The binder covered a largely helical surface of the tail assembly chaperone, where phenylalanine, methionine and leucine side chains lay among acidic and polar residues. The starting design was a helical minibinder of 81 residues. All structures and outcomes here are model-based predictions, and none has been tested by experiment.

Target: MSAIDKIKDHYNALDNATPKVVEEWGLTIYKQPINLEKKGRLFKKMEIDAIEGLAYVLIELALDEQGKNLFTLEHKMHLMKKADPDLVSEVATWLMQTPSKKDIKKK

Starting binder: MEEDEEEIEELKLEVRRAILRAAREIEKLDEEGNAELRKELKKIVNRAAAYFIFYYEYDDEEAFREILRAVERVLRAIEKQ

Predicted structure:
């Protein structure tokens, strides 16, 4: 097994991260594993506009139970202007974190 | 050990709240009378937000305090208007 294969296996295991329950929204949010490309791109979006960048984090990384994106670009303005900013920030922060071994769902 | 973790988590909340407050206060600035100030303060706050999220999982207290100080300077600059 090559070094790159070991790296790929570790990354694929992150797909099983334990979801976050957001009781205020009545949602259970699943995390798309972040990689260097996405992290860098989302970092740059926040440097341009922090509030808009937080919304992009949810749009790009938040998944439902079926692995489908919960939010779309059409939701951006609502997330920016009509949602609790503390909660949006909290969820965005969690979405950007690398799952720990404790967070990985057991089958 | 748990006391140190609570202090870091409290600092993180403080930093997050300061960033969000600064972003709101910048949006209140009059664009015609404050265009250059608004632009410069937005850059600082946007960068602070980006670094806050990037460093969040590493529990780097020095980074959080530097971010907080930068954001607090933004808030003070707005108050002088």
């Amino acid at each position: 097994m090559s070094a790159i294969d070991k790296i790929k296996d570790h990354y694929n295991a992150l797909d099983n991260a334990t979801p976050k329950v957001v009781e205020e929204w009545g949602l259970t949010i699943y995390k798309q594993p972040i990689n260097l490309e996405k992290k860098g791109r989302l970092f740059k979006k926040m440097e341009i506009d922090a509030i808009e960048g937080l919304a992009y984090v949810l749009i790009e990384l938040a998944l439902d139970e079926q692995g489908k994106n919960l939010f779309t670009l059409e939701h951006k303005m609502h997330l920016m202007k009509k949602a609790d900013p503390d909660l949006v920030s909290e969820v965005a922060t969690w979405l950007m974190q690398t799952p720990s071994k404790k967070d990985i769902k057991k089958k | 050990m748990e006391e140190d973790e609570e202090e870091i988590e409290e600092l993180k909340l403080e930093v997050r709240r300061a960033i969000l407050r600064a972003a709101r206060e910048i949006e209140k600035l009059d664009e015609e009378g404050n265009a250059e100030l608004r632009k410069e303060l937005k850059k600082i706050v946007n960068r602070a937000a980006a670094y806050f999220i990037f460093y969040y999982e590493y529990d780097d207290e020095e980074a959080f305090r530097e971010i907080l100080r930068a954001v607090e300077r933004v808030l003070r600059a707005i108050e002088k208007q």

## Trial 1

Predicted binding after R16→N + L20→S + N46→W + I53→L: sharply reduced. No reliable complex was modelled. In the parent sequence, R16 and L20 on helix 1 had rested against the target's P85, D86, S89 and E90. On helix 2, N46 had hydrogen-bonded to the target backbone at E47, I48 and A50, and I53 had touched target M46 and M96. Shorter side chains on one helix and a bulky indole on the other may have disturbed both patches.

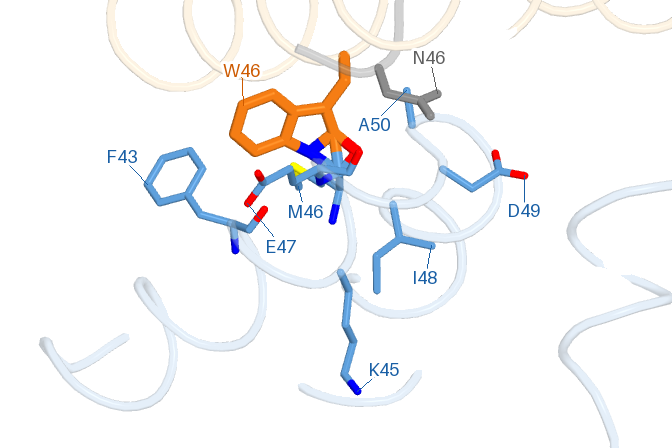
N46→W near target F43 and K45 to A50, with the old side chain in gray, the new one in orange and the target in blue. Throughout, dashed lines are the polar contacts of just the one model drawn; only those that persist from model to model count as bonds in the text.

## Trial 2

Introducing R16→W + R17→Y + A50→L + E57→W gave a steep decline in predicted binding. The binder's placement became uncertain. R17 had formed a salt bridge with target D86, and E57 another with target K39. Aromatic side chains could supply neither charge, though the replacements at binder positions 16 and 50 may also have contributed.

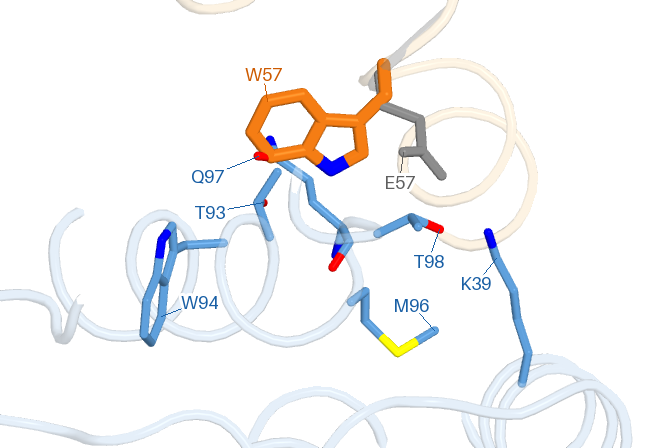
E57→W laid onto the parent's pose, near target K39, T93, W94 and M96 to T98.

## Trial 3

The R16→Q + R47→E + A50→K + E57→L variant was predicted to bind far less avidly than the parent sequence. It had no dependable pose. Binder R47 had paired with target E47, so a glutamate there plausibly turned attraction into repulsion. The lysine also brought charge to a position that had faced target F43. Neither effect was isolated.

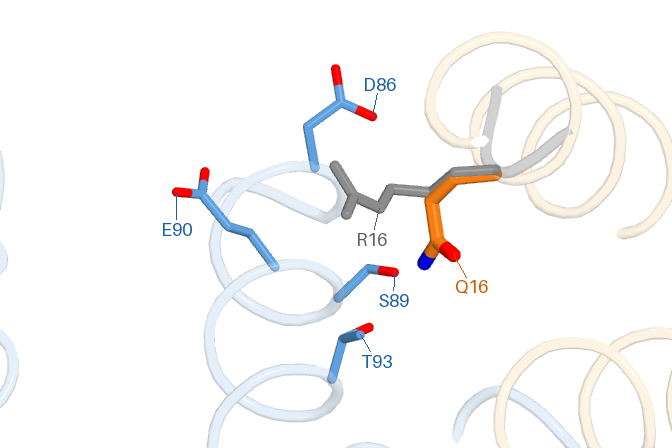
R16→Q laid onto the parent's pose, near target D86, S89, E90 and T93.

## Trial 4

Computed binding after R16→H + V45→A + N46→S + Y56→E: greatly reduced. The interface could not be modelled with confidence. Binder V45 had made no lasting contact, but the other positions had. Serine was perhaps too short to reproduce the backbone hydrogen bonds of N46, and glutamate lacked the ring that Y56 had laid against target T93 and Q97.

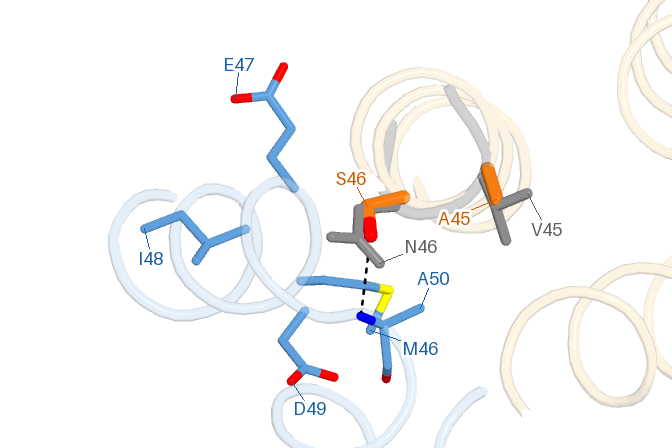
N46→S and V45→A, with target M46 to A50.

## Trial 5

Introducing A50→I brought a large improvement in predicted binding. In helix 2, the alanine had reached only target F43, whereas isoleucine also met M46 and E47. The larger hydrophobic side chain probably filled space that a methyl group had left open.

Elsewhere, binder R16 gained hydrogen bonds to the target's S89 backbone and T93. The gain came despite binder E27 approaching the similarly charged target D49, and despite binder Y51, F54 and Y56 losing contact with target F43, K39 and Q97, respectively. This variant became the parent sequence.

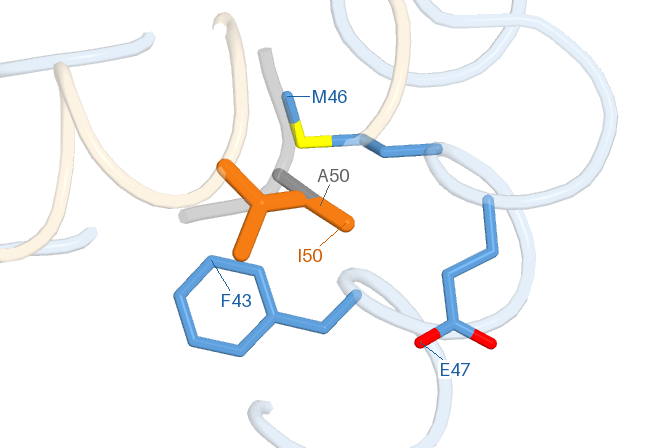
A50→I beside target F43, M46 and E47.

## Trial 6

The R16→E + E27→L + I50→Q + I53→L variant was expected to bind much less avidly than the parent sequence. No credible pose emerged. Leucine removed the charge near target D49, but glutamate at binder position 16 would have faced the target's acidic D86 and E90. Glutamine also put a polar amide against target F43 and M46. Either could have outweighed any relief.

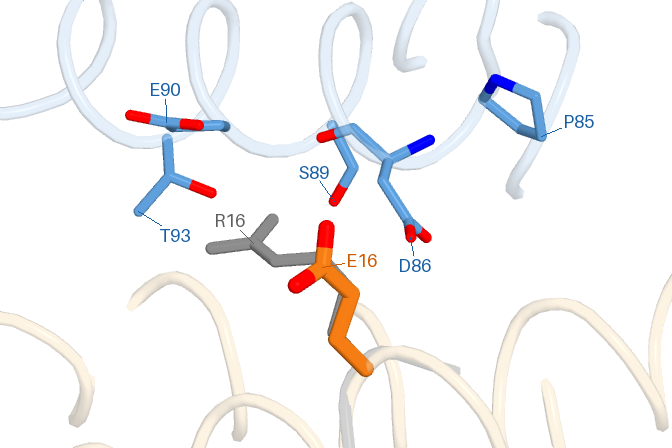
R16→E laid onto the parent's pose, near target P85, D86, S89, E90 and T93.

## Trial 7

Predicted binding after E25→A + A49→L + F52→Y + I53→F: improved. Binder A49 had only grazed target M46 and A50, while leucine settled against both and reached L54. F53 kept the isoleucine's contacts with target F43, M46, T93 and M96, and added L54 and A92. Y52 hydrogen-bonded to target T93, which the phenylalanine had hardly met. Binder position 25 stayed out of contact.

Binder R16 shifted too, exchanging its hydrogen bonds to the target's S89 backbone and T93 for a salt bridge and a backbone hydrogen bond with D86. Fuller hydrophobic packing was a likely source of the gain, but no single replacement could be credited. All four were carried into the new parent sequence.

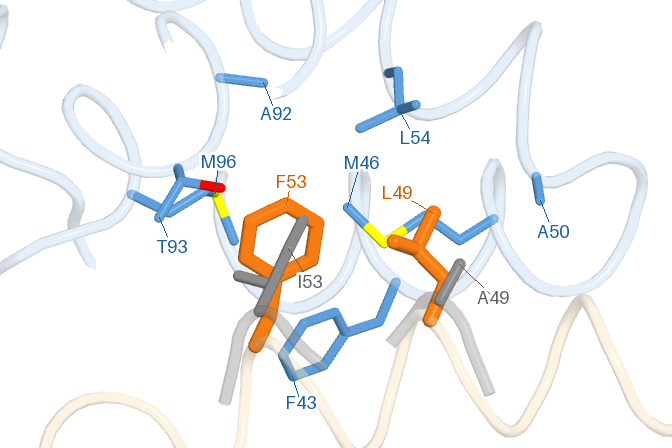
I53→F and A49→L among target F43, M46, A50, L54, A92, T93 and M96.

## Trial 8

Introducing K39→R + Y52→F + E57→Q + I78→V produced no real shift in predicted binding. F52 still leaned on target T93 without the hydrogen bond, and Q57 stayed against target Q97 and T98 but lost the glutamate's bonds to T98. Binder positions 39 and 78 were away from the target. Those hydrogen bonds therefore seemed dispensable in this combination. The parent sequence was kept.

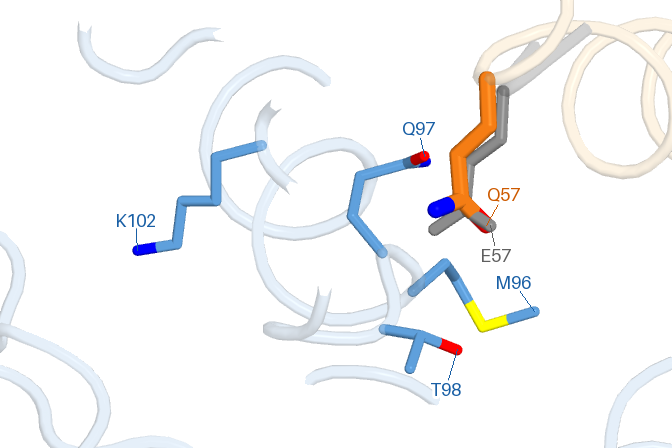
E57→Q near target M96, Q97, T98 and K102.

## Trial 9

The E40→R variant was predicted to bind about as well as the parent sequence. Neither side chain at this helix 2 position made steady contact with the target, which probably explained why reversing the charge mattered so little. It was not retained.

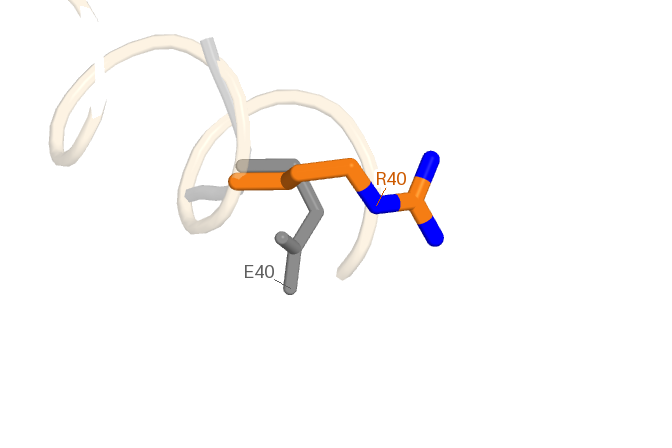
E40→R, with no target residue close enough to draw.

## Trial 10

Modelled binding after A77→I: essentially unchanged. The position lay in helix 3 and stayed clear of the target, so the added hydrophobic bulk had no target surface to cover. The parent sequence stood.

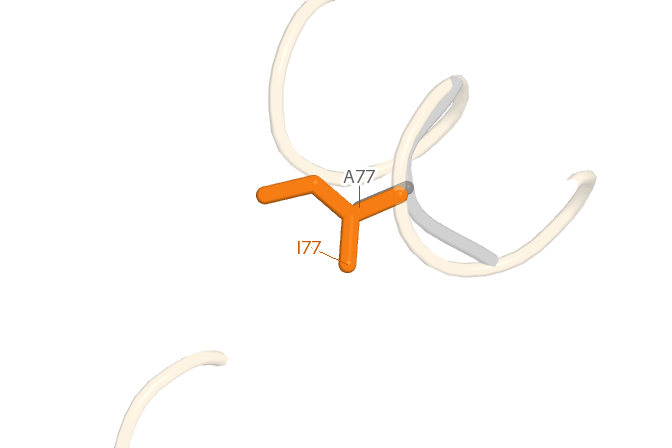
A77→I, with no target residue near enough to be shown.

## Trial 11

Introducing E9→A + R17→E + F53→L + E57→Q led to a decline in predicted binding. Binder position 17 lost its salt bridge to target D86, and L53 fell short of target L54 and A92. Q57 only brushed target Q97 and T98, and A9 gave up a marginal contact with target K102. Binder R16 also lost its bonds to D86, and Y52 its hydrogen bond to T93.

Since E57→Q had been tolerated in trial 8, the charge reversal and the smaller side chain at 53 were the likelier causes.

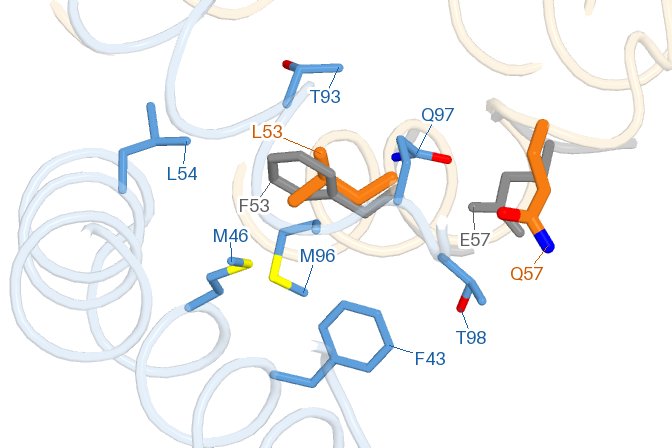
F53→L and E57→Q, with target F43, M46, L54, T93 and M96 to T98.

## Trial 12

The L49→Y variant was expected to bind less avidly than the parent sequence. Tyrosine still touched target A50 and L54 but lost M46, and a new contact between binder L20 and target D86 did not make up for it. The flat, polar-tipped ring presumably fitted this site less closely than leucine.

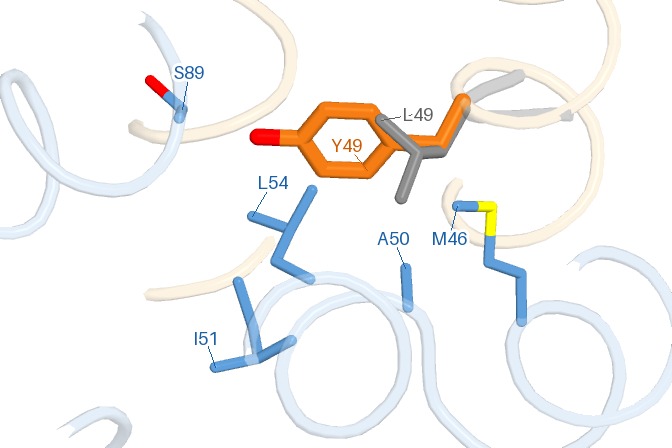
L49→Y near target M46, A50, I51, L54 and S89.

## Trial 13

Predicted binding after Y56→V: about the same. Valine lost the ring's contact with target T93 but stayed against Q97, with a hydrogen bond involving the backbone. On helix 1, R16 lost its bonds to target D86 and L20 left target S89, while R17 packed against D86. A large side chain at 56 appeared unnecessary, but the parent sequence was kept.

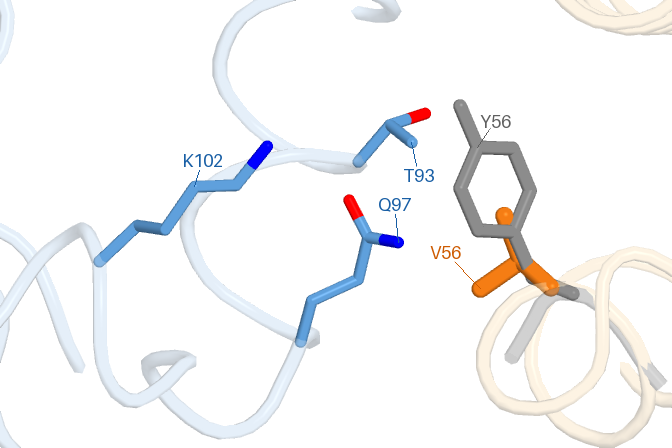
Y56→V near target T93, Q97 and K102.

## Trial 14

Introducing Y52→N caused a decline in predicted binding. Asparagine made no lasting contact with target T93, and binder R16 again lost its bonds to D86. That R16 loss had been tolerated in trial 13, as had phenylalanine at 52 in trial 8. Together these suggested that the ring's packing mattered more than its hydroxyl.

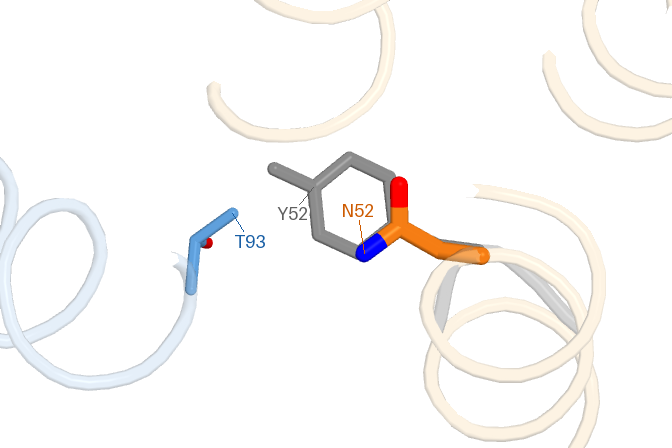
Y52→N beside target T93.

## Trial 15

The F53→R variant was predicted to bind far less avidly than the parent sequence. This replacement alone left the complex without a reliable pose. Phenylalanine had sat among target F43, M46, L54, A92, T93 and M96, and burying a charge in that mostly nonpolar pocket was probably too costly.

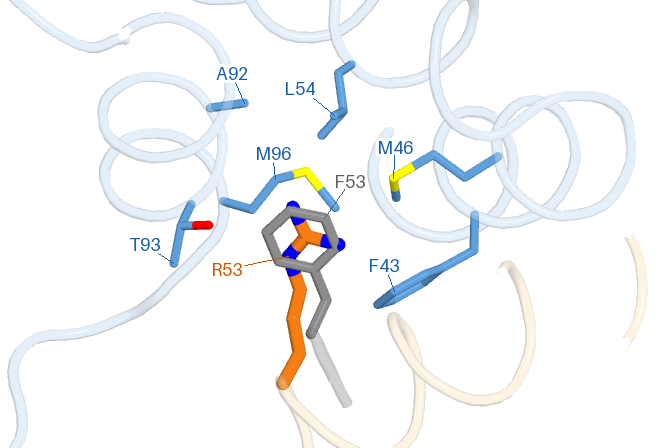
F53→R among target F43, M46, L54, A92, T93 and M96.

## Trial 16

Computed binding after R16→D + R17→A + N46→Y + R47→H: sharply reduced. No trustworthy interface remained. The replacements removed the arginines that had paired with target D86 and E47, along with the asparagine that had bonded to the target backbone. Aspartate may also have repelled D86. Their separate effects could not be resolved.

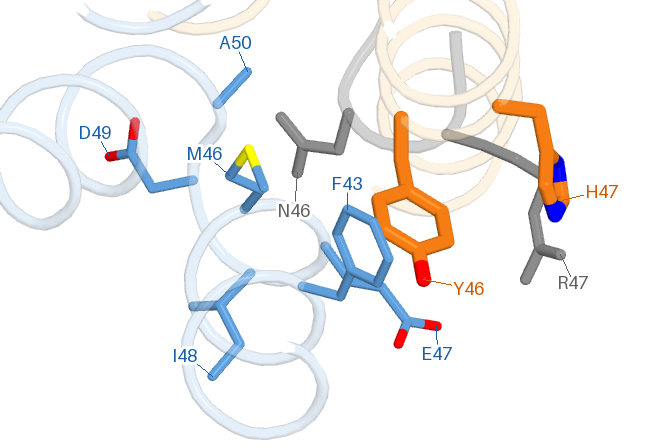
N46→Y and R47→H, with target F43 and M46 to A50.

## What the predictions favored

The best design came from trial 7 and carried E25→A + A49→L + A50→I + F52→Y + I53→F. It had a confidently modelled interface and was predicted to bind far better than the start.

Final binder: MEEDEEEIEELKLEVRRAILRAARAIEKLDEEGNAELRKELKKIVNRALIYYFFYYEYDDEEAFREILRAVERVLRAIEKQ

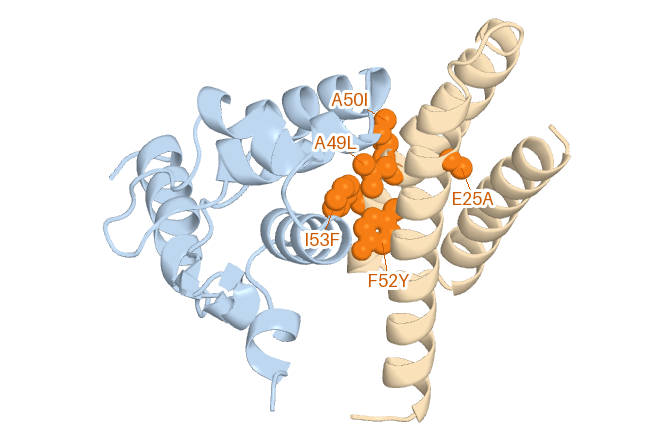
The final complex, with the target in pale blue, the binder in pale orange and the side chains that differ from the start as orange spheres.

The predictions favored a hydrophobic core on binder helix 2, set against target F43, M46, L54 and M96. Isoleucine did much better than alanine at binder position 50, leucine beat tyrosine at 49, and phenylalanine suited 53. An aromatic ring at 52 covered target T93, with its hydroxyl apparently optional.

Around that core, the favored designs kept binder R16 and R17 near target D86, R47 opposite target E47, and N46 against the target backbone at E47, I48 and A50. These were only ever replaced in groups, so their individual importance remained uncertain. Binder position 56 accepted valine, and positions 40 and 77, away from the interface, offered no gain.

The predictions argued against a positive charge at 53, tyrosine at 49 and a short polar side chain at 52. Less directly, they argued against polar residues at 50 and acidic residues facing the target's D86 or E47.